# Antibody substitutions against a Sulfurovum response regulator

The target is a two-component response regulator from Sulfurovum sp., possibly just one domain of it: MSLKNFGAKTILIAEDDTFNMQLLQALLANISTFKTIPSYDGAEALEILNSSGTEIDMILLDIRMPIMTGEEFLKEIKGNTALSDIPVLVISVDQDNEAELREMGAVDFIQKPFDINDLEKKISAAFGESN

The starting Fv, numbered sequentially along each chain: VH: QVQLVESGGGLVKPGGSLRLSCAASGFTFSNAFMSWVRQAPGKGLEWVGRILIKAINYTTDYAAPVKGRFTFSRDDSKNTLYLQMSSLKTEDTALYYCTTVFQSEENFGLVYKYWGQGTLVTVSS VL: DIQMTQSPSSLSASVGDRVTITCRASQSIHRNLNWYQQKPGKAPKFLIYAARTLYGGVPSRFRGSGSGTDFTLTISSLQPEDFATYYCQQDTYKTSTFGQGTKVEIK

This is the structural model for those sequences.
């Protein structure tokens, strides 16, 4: 299903690699009308989530981040009832920890290198379950 | 060894056309974002535009002064970036650099950025 | 269009000096800012990306800071090879803009 059917959603991207950040933002701009907000470490991402002026519909989270790891970040937001309902898709190059991350609250996983069809399908499914 | 080699520069009259090429080697070209940057003699750097990768339909973006006159294309099978220039103006006179950014295939946290040596375009009557 | 304003346009300094160059964006660019060094007759050399991250092989005397609209490049102890022109660049997935440059000259 086309992501354009979901309208203007706001996606927080937590990714420390500027190439992956640019690639994700460009992919989403091509297949959706979403607004994307970049963050480059877990502490920055958390600060954005705590801001009163921002409404976030989904988080794309890279597990490997400096300052605060993706696991630390995921625990922090899922332990906060104000934030725990935001669906989190984890960006991963390694499938060893998926079961653990699902127990921590991850909804699904996006593999590197990014596949546009896989990204579209998984984001659509994550929003569809919320509906 | 990453290399970017620009060619096709030269002297052209206002209103004319010119096609620049950038031959790439030493990296997986099809995975790289490619850009053109120009520098007029004695002046600063000016971004011309960028062409993205096949996965996002080779989306291109251009700087306002060149939009509608310049066209980027790439041939991933030949590892070559192209700049087609038309309706050239004297203010287009510059050294044109090809630039690339791509992620290391061996260490996904490492990003490489390279510049070519440039090719000179002179627009003069 | 996002405007990038560098300050100062030029400065004179001695070897060993601490040098600070600023760059201001006309709207928030988050951390989408690069710094480059260019010597006459040469292609620009990449110094810093994501506002703060040192590119490989760049000496640790170079430091980037900032996010949003205000950014700084600092050279903690200027070396003879650091006399050059420095450019900031906002660089998003859509468009990019360079600052006008800052020439660092020997005093």
């Amino acid at each position: 299903m086309s992501l354009k059917n979901f309208g203007a959603k706001t996606i927080l991207i937590a990714e420390d690699d500027t190439f992956n950040m640019q690639l994700l933002q460009a992919l989403l701009a091509n297949i959706s009308t979403f607004k994307t907000i970049p963050s480059y470490d877990g502490a920055e991402a958390l600060e954005i989530l705590n801001s009163s002026g921002t409404e976030i519909d989904m988080i794309l989270l890279d597990i490997r981040m400096p300052i605060m790891t993706g696991e630390e970040f995921l625990k922090e937001i899922k332990g906060n009832t104000a934030l725990s309902d935001i669906p989190v898709l984890v960006i991963s190059v390694d499938q060893d920890n998926e079961a653990e991350l699902r127990e921590m609250g991850a909804v699904d996983f996006i593999q590197k290198p990014f596949d546009i069809n896989d990204l579209e399908k998984k984001i659509s499914a994550a929003f569809g379950e919320s509906n | 060894q990453v290399q970017l080699v620009e060619s096709g520069g030269g002297l052209v009259k206002p209103g004319g056309s010119l096609r620049l090429s950038c031959a790439a080697s030493g990296f997986t070209f099809s995975n790289a974002f490619m850009s053109w940057v120009r520098q007029a003699p004695g002046k600063g750097l000016e971004w011309v535009g960028r062409i993205l990768i096949k996965a996002i339909n080779y989306t291109t973006d251009y700087a306002a002064p060149v939009k509608g006159r310049f066209t980027f294309s790439r041939d991933d099978s030949k590892n070559t970036l192209y700049l087609q220039m038309s309706s050239l103006k004297t203010e287009d006179t510059a050294l044109y650099y090809c630039t690339t950014v791509f992620q290391s295939e061996e260490n996904f946290g490492l990003v490489y950025k390279y510049w070519g040596q440039g090719t000179l375009v002179t627009v003069s009557s | 269009d996002i405007q990038m304003t560098q300050s100062p346009s030029s400065l004179s300094a001695s070897v060993g000096d601490r040098v600070t160059i600023t760059c201001r964006a006309s709207q928030s660019i988050h951390r989408n800012l690069n710094w480059y060094q260019q010597k006459p007759g040469k292609a620009p050399k990449f110094l810093i990306y994501a506002a703060r991250t040192l590119y490989g092989g760049v000496p640790s005397r170079f430091r980037g800071s900032g996010s949003g609209t205000d950014f700084t490049l600092t050279i903690s102890s200027l070396q003879p090879e650091d006399f050059a022109t420095y450019y900031c660049q906002q660089d998003t997935y859509k468009t990019s803009t360079f600052g006008q440059g800052t020439k660092v000259e020997i005093k």

All structures and binding effects here are computed, and none has been measured.

## Heavy CDR3 and the light-chain contacts

The first mutant combines heavy F102→M and Q103→L. F102 only grazes target F19, while Q103 rests against it and hydrogen-bonds to target D17. My guess is that the pair greatly weakens binding. The model cannot place the antibody reliably. Leucine cannot hydrogen-bond to D17, a plausible cost, though F102→M may contribute too.

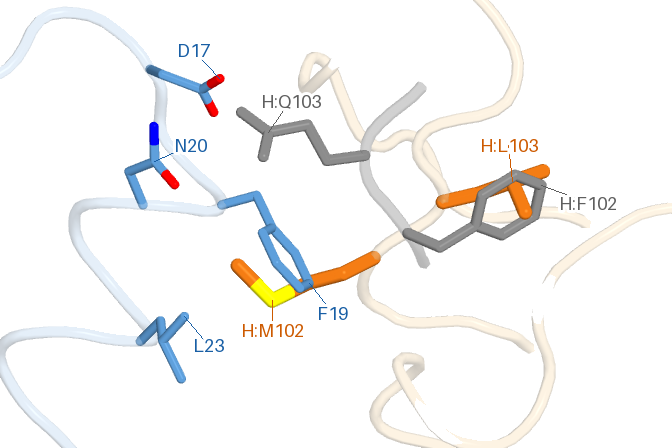
Heavy Q103→L and F102→M overlaid on the earlier pose near target D17, F19, N20 and L23, with old side chains gray, new ones orange and target residues blue. Dashes in these pictures mark polar contacts in a single prediction; a bond that most other predictions lack is treated as absent in the text.

Next come heavy N57→R, at a residue that brushes target N30, and light Y49→F, at a framework residue lying against target T18. As for these substitutions, the binder ends up with about the same predicted binding, so the start remains the running best. Both positions keep their contacts, while heavy Q103 gains a hydrogen bond to target N20 and heavy V111 settles against F19. The tyrosine hydroxyl looks dispensable.

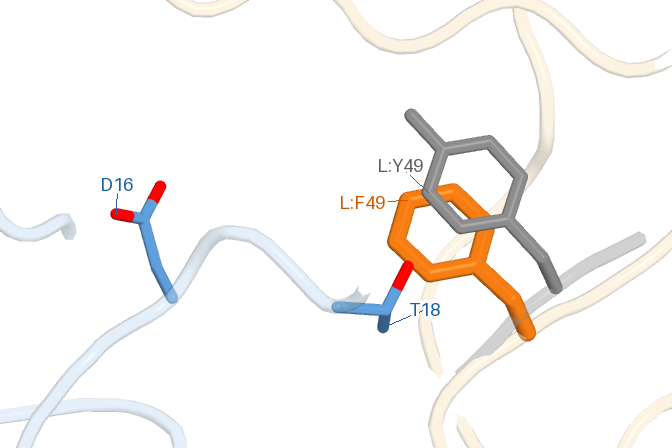
Light Y49→F beside target D16 and T18.

Heavy F102→L, again at the edge of target F19, is paired with light R31→N. R31 lies along target Y40 and forms salt bridges with D41 and E44. As far as modelled binding goes, the pair is highly detrimental. No trustworthy complex emerges. Asparagine lacks arginine's charge and reach, so I suspect the salt bridges, although F102 changes as well.

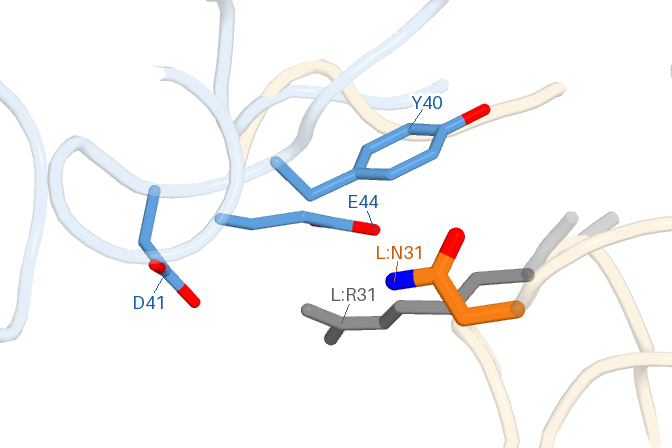
Light R31→N overlaid on the earlier pose, with target Y40, D41 and E44.

The next mutant carries heavy F102→V with light Y49→R, D91→V and Y93→K. F102 and Y49 meet target F19 and T18, D91 has a backbone hydrogen bond to Q22, and Y93 covers Q22, Q25, A26 and A29 on the target helix. Predicted binding, given these substitutions, drops sharply. The docking is too uncertain to read. Losing several aromatic rings while adding positive charge could disrupt the fit, but I cannot single out one cause.

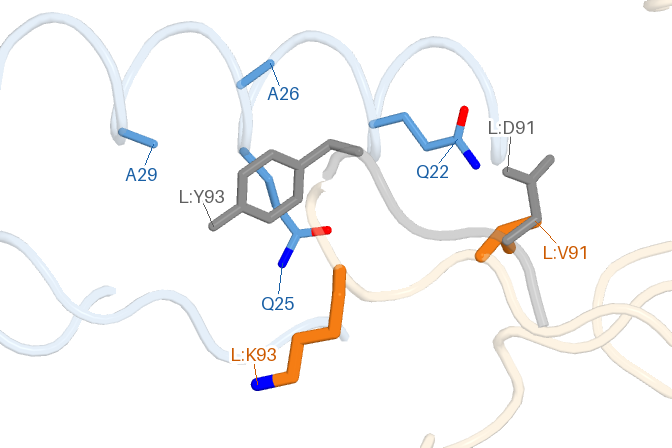
Light Y93→K and D91→V overlaid on the earlier pose, with target Q22, Q25, A26 and A29.

## Heavy CDR2, light CDR3 and the target helix

In heavy CDR2, I53→N comes with I56→V. I53 skims target L23, and I56 sits against L23 and L27. I expect the pair to weaken binding severely. The model finds no dependable orientation. A polar asparagine may suit this leucine patch poorly, but this mutant cannot separate the two substitutions.

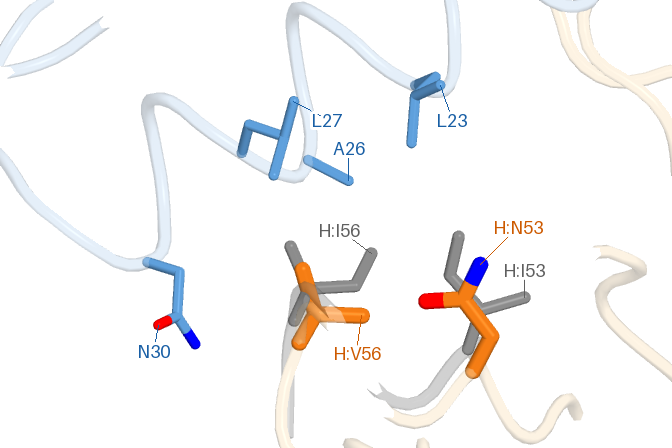
Heavy I56→V and I53→N overlaid on the earlier pose, with target L23, A26, L27 and N30.

Light T92→R, tested alone, replaces a residue in marginal contact with target Q22. With it, the binder ends up binding far worse in the prediction. Its placement becomes unreliable. So slight a contact hardly explains this, but a long, positive side chain may be hard to accommodate here.

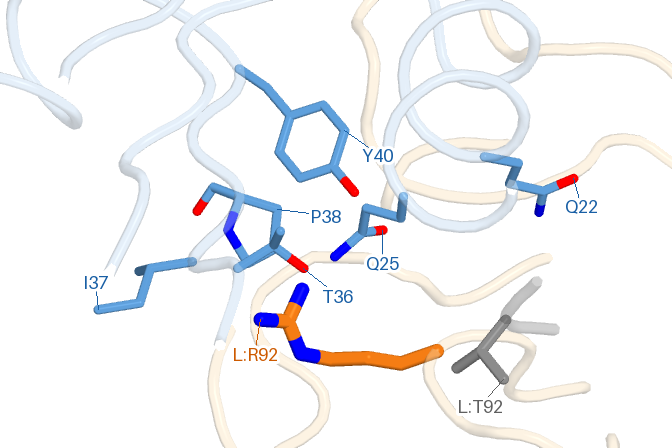
Light T92→R overlaid on the earlier pose, with target Q22, Q25, T36, I37, P38 and Y40.

Light Y93→A removes the ring spanning target Q22, Q25, A26 and A29. For computed binding, this is very detrimental. Alanine makes no lasting contact, the antibody shifts, and heavy Q103 trades its hydrogen bond to target D17 for one to N20. I infer that a broad side chain against the helix helps hold the whole orientation.

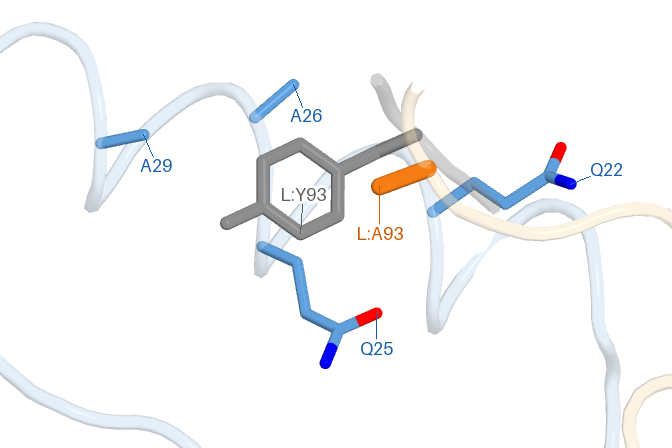
Light Y93→A facing target Q22, Q25, A26 and A29.

Heavy I56→F and V111→F enlarge both the residue on target L23 and L27 and one just reaching D17 and F19. Modelled binding falls steeply. No convincing arrangement is found. Either ring might be too bulky, even though phenylalanine is chemically a fair match for a greasy patch.

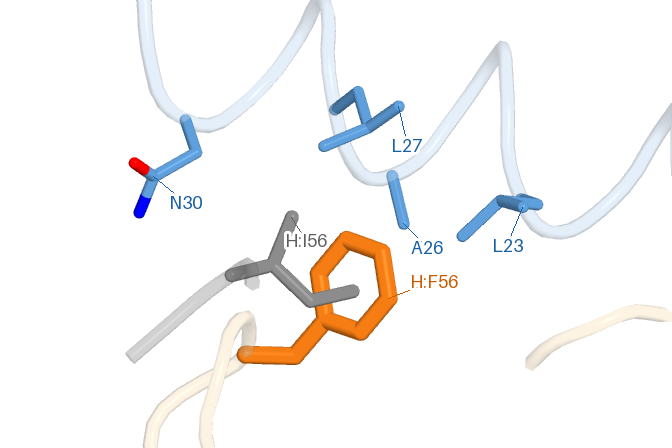
Heavy I56→F near target L23, A26, L27 and N30.

Light T92→D returns to the position at the fringe of target Q22. My prediction is that it strengthens binding, and this mutant becomes the running best. Aspartate still only grazes Q22, so the contacts do not explain the gain. Set beside the arginine result, it suggests a preference for a short, acidic side chain, perhaps through an effect on the loop itself.

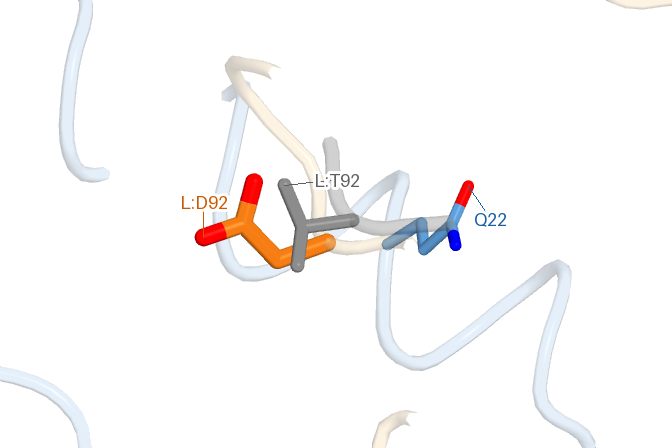
Light T92→D beside target Q22.

With light D92 carried forward, the next mutant has heavy F33→L and I56→T plus light D92→G and Y93→F. Heavy F33 touches target F19 and L23, and I56 touches L23 and L27. Light D92 brushes Q22, while Y93 spans the helix. The binder ends up with much poorer predicted binding. Heavy L33 keeps only F19, and T56 moves to A26 and L27. Light G92 still skims Q22 and F93 holds only Q25 and A26, although D91 gains a hydrogen bond to Q22. Reduced cover over target L23 and loss of the aspartate are both plausible causes.

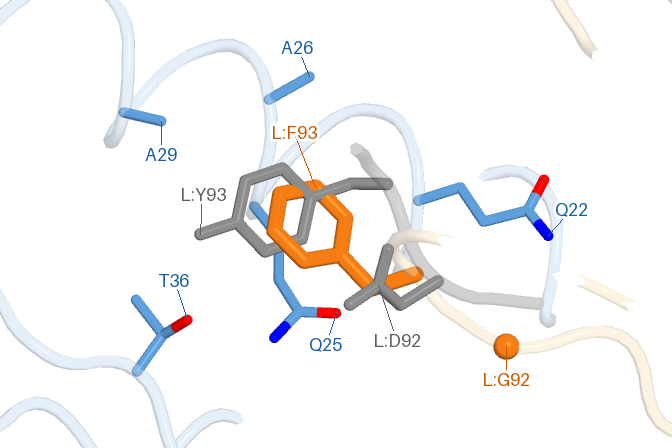
Light Y93→F and D92→G with target Q22, Q25, A26, A29 and T36.

Heavy I56→V, on target L23 and L27, now comes with heavy L110→K, at the margin of target D17. For predicted binding, the pair is beneficial, and both substitutions enter the running best. V56 nestles against A26 and L27 and makes a backbone hydrogen bond to N30, while light Y93 loses target A29. K110 still only brushes D17, but its charge may suit that acidic loop. Either substitution could supply the gain. Since valine is tolerated here, I53→N looks the likelier problem in the earlier pairing.

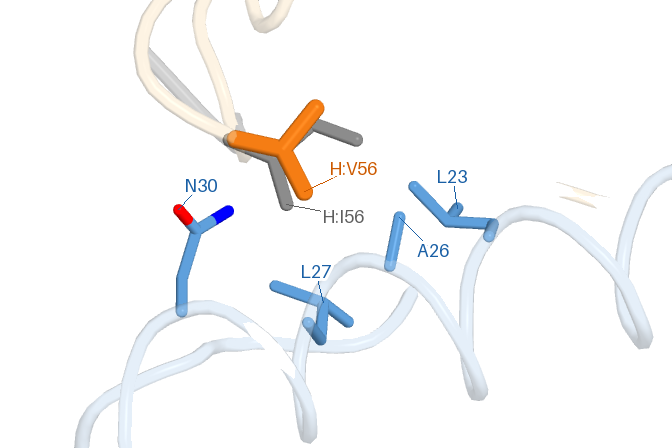
Heavy I56→V with target L23, A26, L27 and N30.

## Around target Y40, the helix and the acidic loop

Light N32→E replaces an amide that hydrogen-bonds to target Y40. Computed binding drops. Glutamate keeps the hydrogen bond and even adds packing against Y40, so lost contact there is not the explanation. Its negative charge may be unwelcome near target D41 and E44.

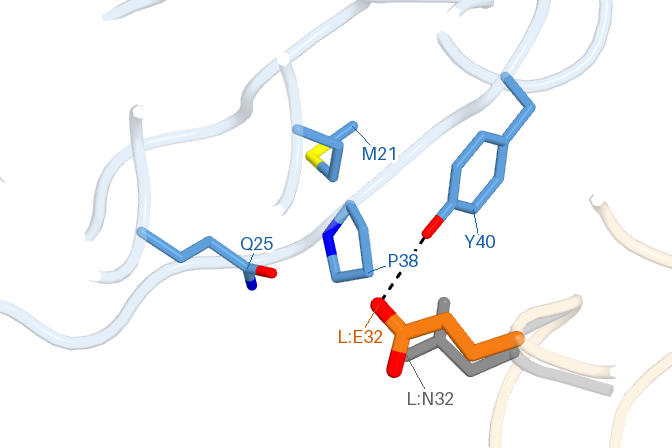
Light N32→E with target M21, Q25, P38 and Y40.

The next mutant combines heavy V56→L and F102→Y with light T53→N and D92→T. V56 engages target A26, L27 and N30. F102 and D92 graze F19 and Q22 respectively, and T53 has no consistent contact. My guess is that this set weakens binding considerably. The antibody shifts, with L56 keeping A26 and L27 but losing the N30 bond. Y102 and T92 stay peripheral. Light N53 bonds to the target D16 backbone, and heavy V101 and Q103 find new contacts at F19, P113 and F114. However, heavy I53 loses L23, T59 loses N30 and Q103 loses D17. The new contacts apparently cannot make up for the old ones.

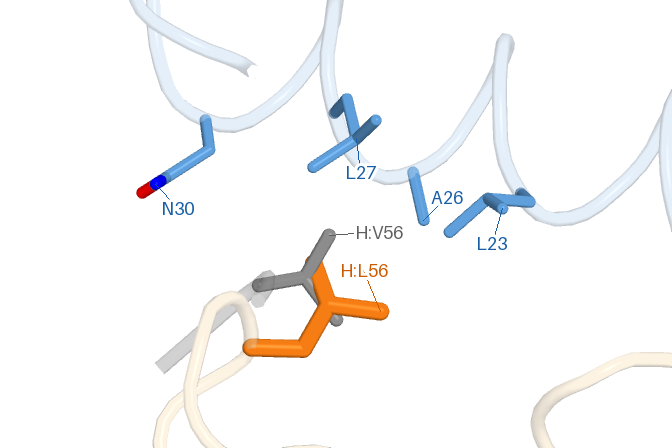
Heavy V56→L in the combined mutant, with target L23, A26, L27 and N30.

Heavy V56→L is then tested alone, at the same site on target A26, L27 and N30. The binder ends up with far weaker modelled binding. Leucine again touches A26 and L27 without the N30 bond. Heavy I53 loses L23, heavy T59 loses N30 and light Y49 loses T18, though heavy V101 gains F19. This substitution is therefore enough for a large predicted loss. Isoleucine and valine both branch at the beta carbon, and leucine's different shape probably unsettles the neighboring contacts.

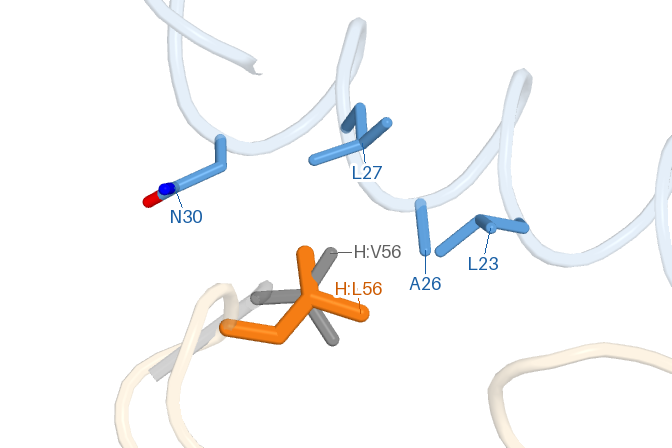
Heavy V56→L alone, with target L23, A26, L27 and N30.

Heavy V111→T, Y112→V and K113→V come with light Y93→F. V111 skirts target D17, T18 and F19, while Y112 and K113 have no regular contact. Y93 lies on Q22, Q25 and A26. As far as predicted binding goes, the set is beneficial and becomes the running best. T111 hydrogen-bonds to D17 through both backbone and side chain, bonds to the F19 backbone and leans against F19. Heavy K110 forms a salt bridge with target D16, and light F93 extends its coverage to A29, while light Y49 loses T18. V112 and V113 remain out of contact. Threonine adds a hydroxyl at roughly valine's size, an attractive explanation, but it is never tested alone.

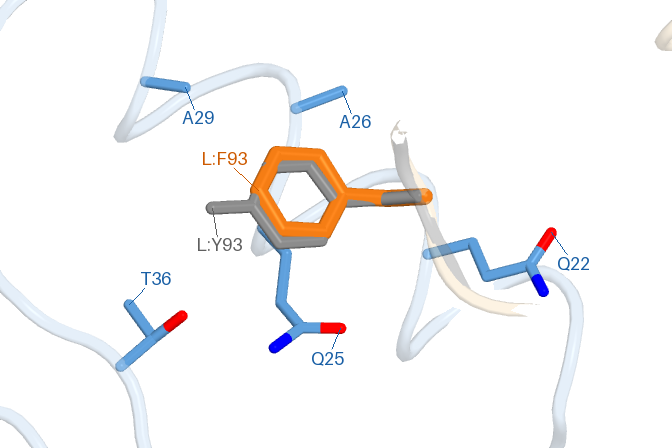
Light Y93→F with target Q22, Q25, A26, A29 and T36.

## The resulting interface

The overall best carries heavy I56→V, L110→K, V111→T, Y112→V and K113→V, plus light T92→D and Y93→F. It has a confidently modelled interface and is predicted to bind far better than the start.

Its sequence is: VH: QVQLVESGGGLVKPGGSLRLSCAASGFTFSNAFMSWVRQAPGKGLEWVGRILIKAVNYTTDYAAPVKGRFTFSRDDSKNTLYLQMSSLKTEDTALYYCTTVFQSEENFGKTVVYWGQGTLVTVSS VL: DIQMTQSPSSLSASVGDRVTITCRASQSIHRNLNWYQQKPGKAPKFLIYAARTLYGGVPSRFRGSGSGTDFTLTISSLQPEDFATYYCQQDDFKTSTFGQGTKVEIK

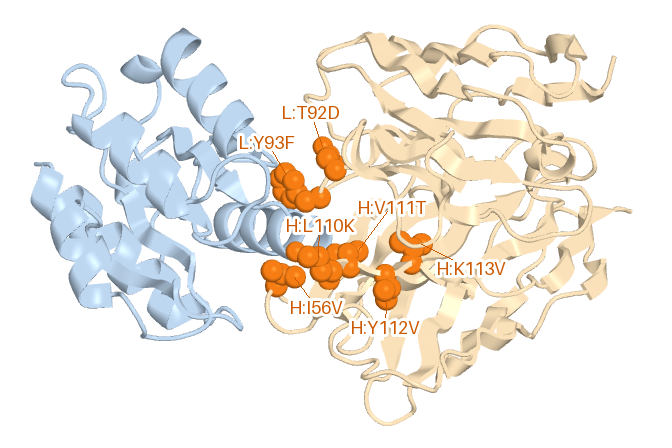
The final complex, with the target pale blue, the binder pale orange and side chains that differ from the start as orange spheres.

On the target helix, the predictions favor shape-matched hydrophobic side chains. Heavy F33 covers F19 and L23, heavy I53 meets L23, and a compact, beta-branched residue at heavy 56 meets A26 and L27. An aromatic at light 93 spans Q22 to A29, with no apparent need for a hydroxyl. Heavy T59 and light D91 add hydrogen bonds to N30 and Q22, and aspartate is favored at light 92.

The target's acidic patches appear to want hydrogen-bond donors and well-placed positive charge. Heavy Q103 and T111 engage D17, heavy K110 pairs with D16, and light R31 pairs with D41 and E44, next to a neutral light N32 on Y40.

The predictions argue most directly against leucine at heavy 56, glutamate at light 32, arginine at light 92 and alanine at light 93. I would also keep heavy F102, since every mutant replacing it fares far worse in the model, though always with other substitutions alongside.